A minibinder against a Parcubacteria ribonuclease

A lone tyrosine stood among the arginines and small hydrophobic side chains of a largely helical site on the target, a ribonuclease from the Parcubacteria group. Facing it was an 88-residue minibinder.

Target sequence: MRTHAPKYFVGIDEVGRGPLAGPVAVGALAATPAVVRQFRSIKESKQLSPEARERWYARISLARVDGLRFAASFVSANVIDRKGIVFAIRLALMRSLKKLKVSPNSCTVLLDGGLYAPKAYERQKTIIHGDAKKTVIAMASVVAKVLRDRKMVRLDKKYPHYGFRAHKGYGTKAHYRALKKHGFSPFHRRSFLKKYKVEP

Starting binder sequence: MTAEEFLKKKIREYGKSGKLSKETKEDRKFLIEKFKNPGKPEKFRKKLLEIVKEQLKDAGFEEDEKLAEKIVKALMELGKKLVKEDKK

Predicted structure:
């Protein structure tokens, strides 16, 4: 714990880098140190059941009465195909940070994995496995995961034979079987599937 | 099921006493903490309304100001009840 904590910690994490379909998302979350401490028991989103993630998301949402802010931004499969996954994640990150409306001078940004904030956020730290190590990153990861999963469930209603509700667009055996049978939807990342042959 | 029915069901479940799961007890405790010292009531209510509107939008429901207001009223009543019961 620092002797002069920032007004806000900002946590950042991405979800949906690996799926064959759907958008990639970046979640960003700003909270005071006091609010972050209220969540110290949160586990990384991958270790939470879907029901547990929804309960934590509800708590995070309610903590906005104490000044917590969050945003998530989504970049489509089409943009991923045209510009690449690294560009898409960067774009979503910048959009989510902008939506938080937190001054770079008032915060310390903590980012998962290999993510970086713009230079204006002079106090920033990128942390390998950050969603397991830093509460505010775990909170951002829950936000991103819940919101992306909800988008994939809605997509399943529109394109019900790919199994998006279950696999969230990831390359499971069931997903590949559906691709063989039904071909690509408009939401598939064709660039991720270059070697895959779709029969008419 | 309508968005109103879904959210009312959730609010009723958090307001129940008796046999509660560990997870529901933790959720009630968190609610009590947030309503215990809300600060200025008008500012608190306005923030709750904003939160409810965003949750409805994120869940895929059409924007409905009247529904959001009803949910906020129910949450305020629940919060007051839970804080009062917690003082016993």
């Amino acid at each position: 714990m620092r002797t002069h904590a920032p007004k806000y910690f900002v946590g950042i994490d991405e979800v949906g880098r690996g799926p064959l379909a759907g958008p990639v998302a970046v979640g960003a979350l700003a909270a005071t140190p006091a609010v972050v401490r209220q969540f110290r028991s949160i586990k990384e989103s991958k270790q939470l059941s879907p029901e547990a993630r929804e309960r934590w998301y509800a708590r995070i949402s309610l903590a906005r009465v104490d000044g917590l802010r969050f945003a998530a931004s989504f970049v489509s499969a089409n943009v991923i195909d045209r510009k690449g996954i690294v560009f898409a994640i960067r774009l979503a990150l910048m959009r989510s940070l902008k939506k938080l409306k937190v001054s770079p001078n008032s915060c310390t940004v903590l980012l998962d994995g290999g993510l970086y904030a713009p230079k204006a956020y002079e106090r920033q730290k990128t942390i390998i496995h950050g969603d397991a190590k830093k509460t505010v990153i775990a909170m951002a990861s829950v936000v991103a995961k819940v919101l992306r999963d909800r988008k994939m469930v809605r997509l399943d209603k529109k394109y019900p034979h790919y199994g998006f509700r279950a696999h969230k667009g990831y390359g499971t055996k069931a997903h590949y079987r559906a691709l063989k049978k039904h071909g690509f939807s408009p939401f598939h990342r064709r660039s991720f599937l270059k070697k895959y042959k779709v029969e008419p | 099921m309508t968005a109103e029915e879904f959210l009312k069901k959730k609010i009723r479940e958090y307001g129940k006493s008796g046999k509660l799961s560990k997870e529901t007890k933790e959720d009630r405790k968190f609610l009590i903490e947030k309503f215990k010292n809300p600060g200025k009531p008008e500012k608190f209510r306005k923030k709750l309304l904003e939160i409810v509107k965003e949750q409805l939008k994120d869940a895929g429901f059409e924007e409905d100001e009247k529904l959001a207001e009803k949910i906020v009223k129910a949450l305020m009543e629940l919060g007051k009840k839970l804080v009062k019961e917690d003082k016993k």

Every structure and effect described here was predicted by computer, and none was measured. Each mutant was built on the current lead, initially the starting binder.

Following E23W+D27E+F30E, the binder was predicted to bind far more weakly. On its second helix, E23 and D27 had rested against target R55, D27 had paired with target R59, and F30 had nestled among target F39, R59 and L62. A carboxylate probably suited that greasy patch poorly, but the mutant had no reliable pose to confirm this.

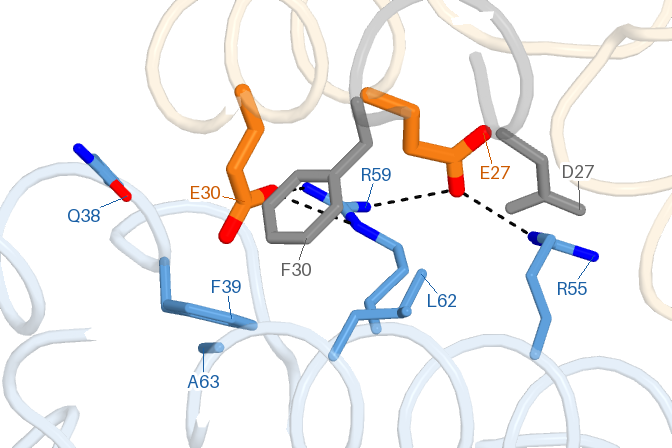
F30E and D27E near target F39, R55, R59 and L62, with old side chains gray, new ones orange and target residues blue. Here and below, any dashes link polar atoms that lie close in one sampled model; the text counts only contacts that most of the models share.

In simulations of the complex, the E33Q+E54Y mutant was predicted to bind about as favorably as the current lead, and it was not kept. Binder E33 had only grazed target Q38, and glutamine found no lasting partner. On the third helix, E54Y traded a salt bridge with target R64 for packing against target F70, while binder K47 gained a hydrogen bond to the backbone of target V65. Gains and losses may have cancelled.

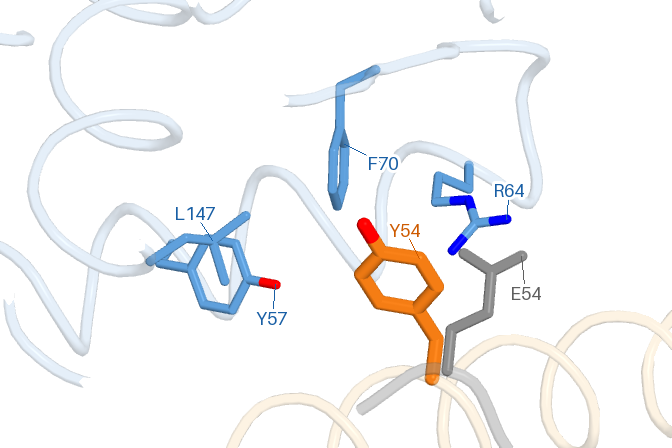
E54Y near target Y57, R64 and F70.

Carrying I51R+D58K+A59G, the binder formed a far weaker predicted interaction than the current lead. Its I51 had lain against target S61, L62 and R64, and its D58 had hydrogen-bonded to target Y57 and R154. No dependable pose emerged. The new positive charges may have been repelled by target arginines, and glycine can loosen a helix.

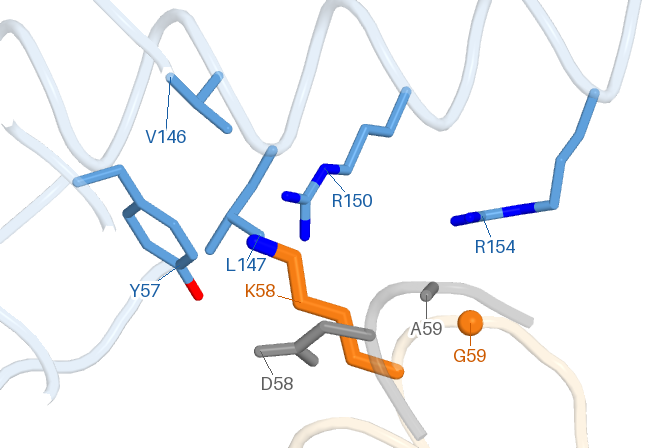
D58K and A59G, overlaid on the earlier pose, near target Y57, R150 and R154.

Following F30L+K47Y, predicted binding was much weaker. Leucine removed the aromatic ring beside target F39, while tyrosine put a rigid ring where a flexible lysine had lain against target V65. Either could have spoiled the fit, and the new contacts were uncertain.

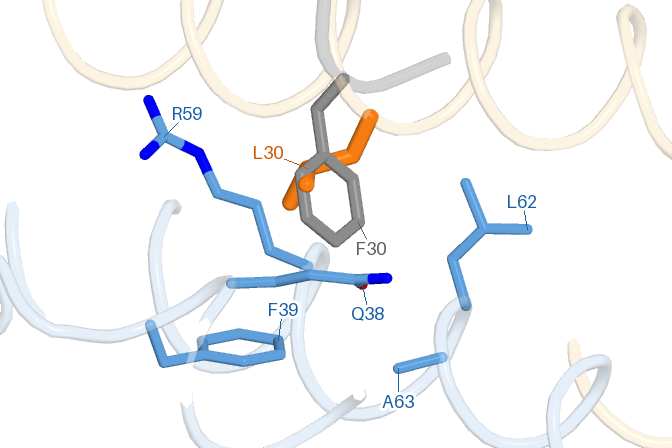
F30L, overlaid on the earlier pose, near target F39, R59 and L62.

In simulations, the E23K+F30Y+K34F mutant was predicted to bind less favorably than the current lead. Binder K34 had made a hydrogen bond to target Q38 and a salt bridge to target D66, neither possible for a phenylalanine side chain. E23K also placed positive charge where the binder had met target R55. Without a trustworthy pose, these costs could only be inferred.

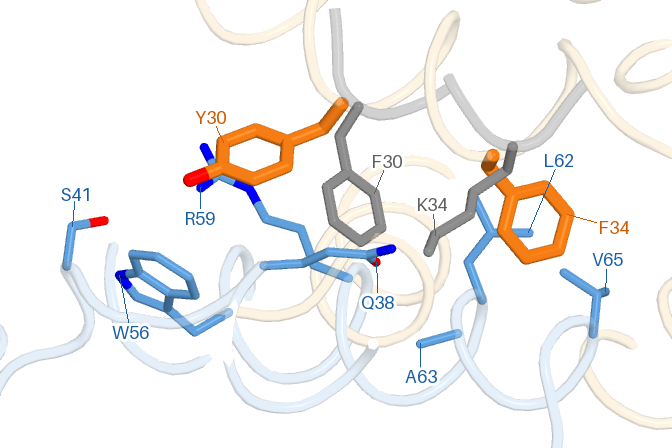
K34F and F30Y, overlaid on the earlier pose, near target Q38, R59 and L62.

With F30D+K34I, the modelled interaction was far weaker than that of the current lead. The pair put a charge where a ring had met target F39 and L62, and a hydrocarbon where a charge had met target D66. Both looked chemically mismatched, and the binder could not be placed reliably.

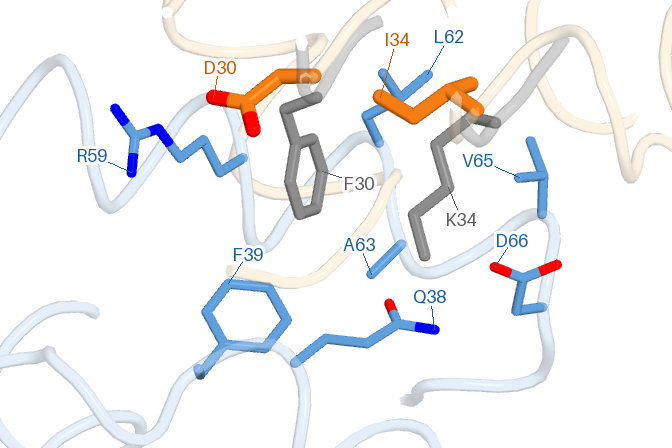
K34I and F30D, overlaid on the earlier pose, near target F39, L62 and D66.

After I51L+A59D, the binder was expected to bind far more weakly. Leucine kept the hydrophobicity beside target L62 but moved the branch point. Binder A59 had only brushed target R150 and R154, and although aspartate might complement them, it favors helices less than alanine does. The pose was uncertain, leaving the cause open.

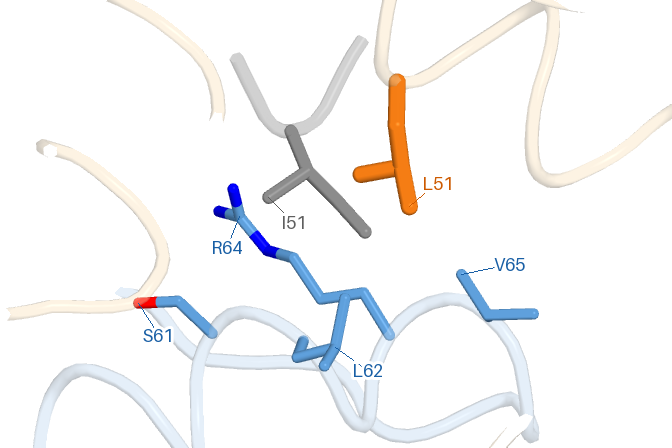
I51L near target S61, L62, R64 and V65.

In the simulated complex, the F30W+Q55V mutant was predicted to bind less favorably than the current lead. Valine could not reproduce the hydrogen bond from binder Q55 to target S61, and tryptophan may have been too bulky beside target F39 and L62. No convincing arrangement was found.

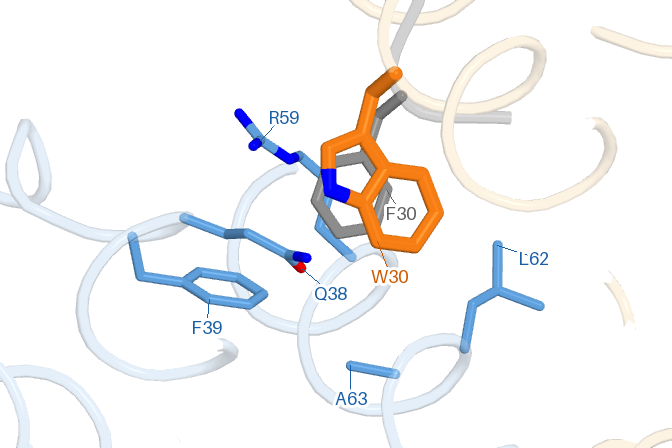
F30W near target F39, R59 and L62.

Carrying F30I+K34M, the binder made a much weaker computed interaction than the current lead. Isoleucine offered target F39 and R59 no flat ring, and methionine mimicked lysine's long stem without the charge that had paired with target D66. The pose was unresolved, but hydrophobicity alone seemed insufficient for this pair.

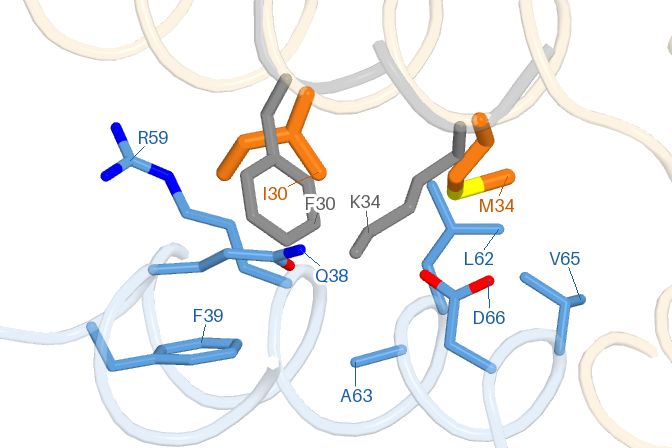
K34M and F30I, overlaid on the earlier pose, near target Q38, F39 and D66.

Following D27E+K47Y, predicted binding fell sharply. Glutamate's extra methylene may have misaligned the salt bridge to target R59, or tyrosine may have crowded target V65. The mutant had no settled pose, and neither substitution was tested alone.

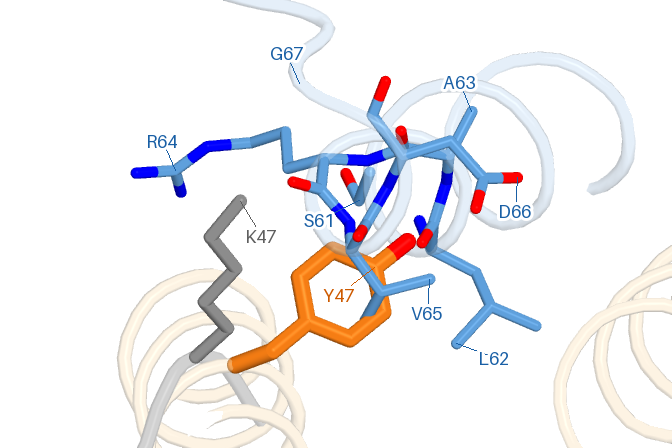
K47Y, overlaid on the earlier pose, near target R64, V65 and D66.

In simulations, the D58E+A59S mutant was predicted to bind more favorably than the current lead, which it replaced. Binder residue 58 gave up its hydrogen bond to target Y57, kept its contact with target L147 and its backbone hydrogen bond with R154, and added packing against target R150 and a salt bridge with R154. Binder S59 scarcely reached the target. The longer acid plausibly met the arginines better, though serine may also have contributed.

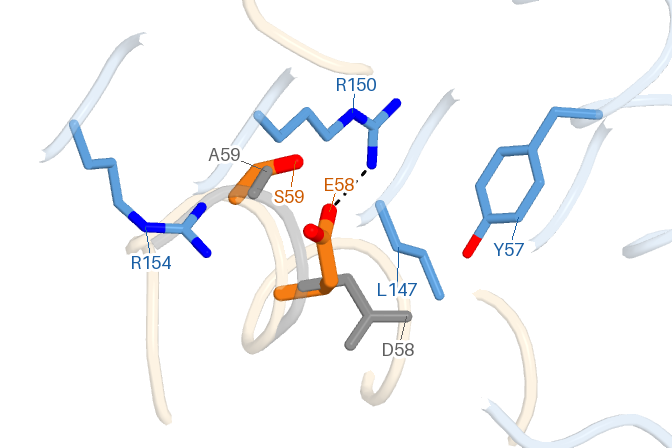
D58E and A59S near target Y57, L147, R150 and R154.

With E33H+F44M+E54Y, the predicted interaction was far weaker than that of the current lead. The substitutions removed the ring resting on target V65 and the acid paired with target R64, and no credible pose remained. Since E54Y had been tolerated alongside E33Q, suspicion fell on methionine, histidine or the changed background.

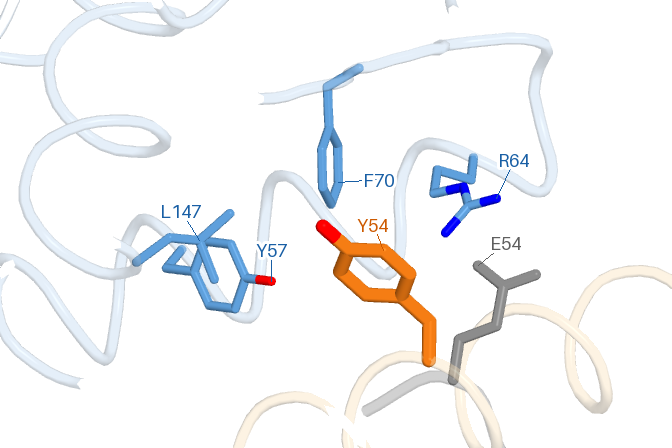
E54Y near target Y57, R64, F70 and L147.

Following A3I+Q55N+E58W, the binder was predicted to bind far more strongly, and it became the current lead. On the first helix, A3 had lacked a steady partner, whereas I3 lay against target S61 and L62. Nearby, binder M1 engaged target E54, and binder F6 met target A58. Binder W58 exchanged its arginine contacts for packing against target F74, while still touching L147. The shorter N55 lost the hydrogen bond to target S61, and binder E26 lost its salt bridge to target R59. Recruiting the first helix may have outweighed these losses, but no single substitution could be credited.

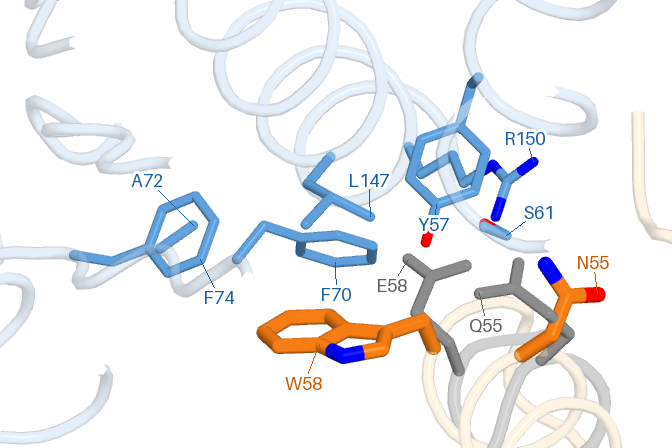
E58W and Q55N near target Y57, S61, F74 and L147.

In simulations, the F30Y+E54H mutant was predicted to bind far less favorably than the current lead. Binder Y30 kept its three neighbors and added a hydrogen bond to the backbone of target R59, while H54 lost the salt bridge to target R64 and leaned on F70 instead. Binder I3 came away from target S61 and L62, and binder F6 from target R59. The local gains apparently did not repay the lost salt bridge and first-helix packing.

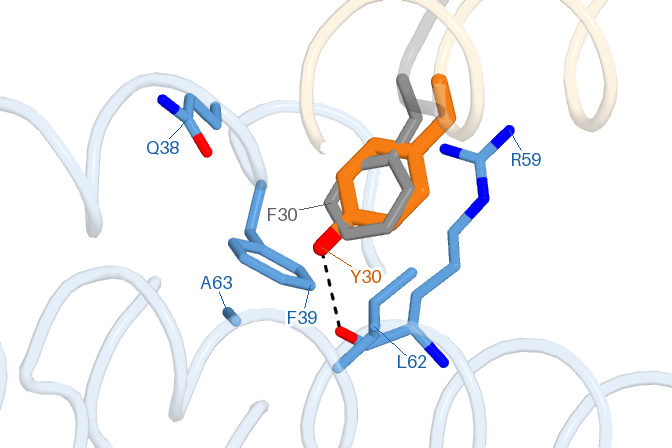
F30Y near target F39, R59 and L62.

Carrying I51V+W58E, the binder formed a stronger predicted interaction than the current lead, and both substitutions were kept. The smaller V51 still touched target R64 and V65. The restored E58 left tryptophan's partners and, instead of returning to target R154, made a hydrogen bond to target Y57, a salt bridge with R64 and a contact with F70. Binder N55 gained a hydrogen bond to target S61. Trimming residue 51 may have let the helix settle into this polar network.

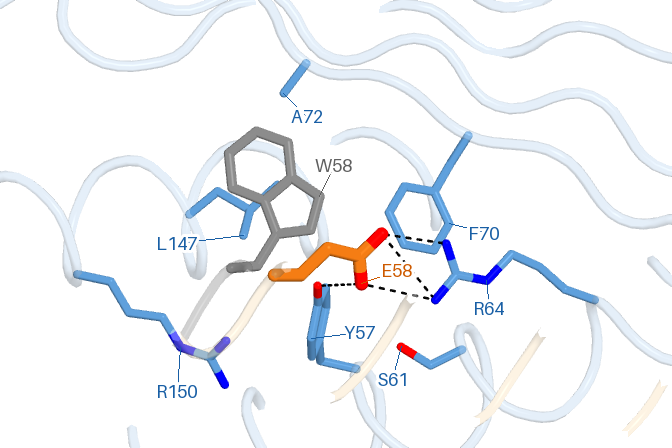
W58E near target Y57, S61, R64 and F70.

That mutant was the best design overall, predicted to bind far more strongly than the start, from which it differed by A3I+I51V+Q55N+D58E+A59S.

Final binder sequence: MTIEEFLKKKIREYGKSGKLSKETKEDRKFLIEKFKNPGKPEKFRKKLLEVVKENLKESGFEEDEKLAEKIVKALMELGKKLVKEDKK

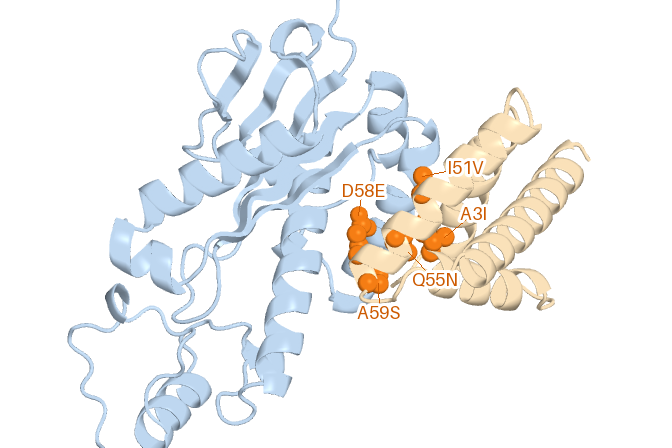
The final complex, with the target pale blue, the binder pale orange and side chains that differ from the start as orange spheres.

The predictions favored a hydrophobic center edged with complementary charges. Binder F30 sat among target F39, R59 and L62, binder I3 covered target S61 and L62, and binder F44, K47, L48 and a compact V51 surrounded target V65. At the edges, acids faced arginines: binder E26 and D27 met target R55, D27 also met R59, and binder E54 and E58 met target R64. Binder K34 supplied a long cationic side chain for target Q38 and D66, and N55 an amide for target S61. Position 58 was adaptable, with both glutamate and tryptophan appearing in improved designs.

The predictions disfavored every mutant that replaced binder F30, K34 or D27, put tyrosine at binder position 47, or added positive charge near the target's arginines. Because substitutions always came in groups, these were patterns to avoid, and the cost of each alone remained unknown.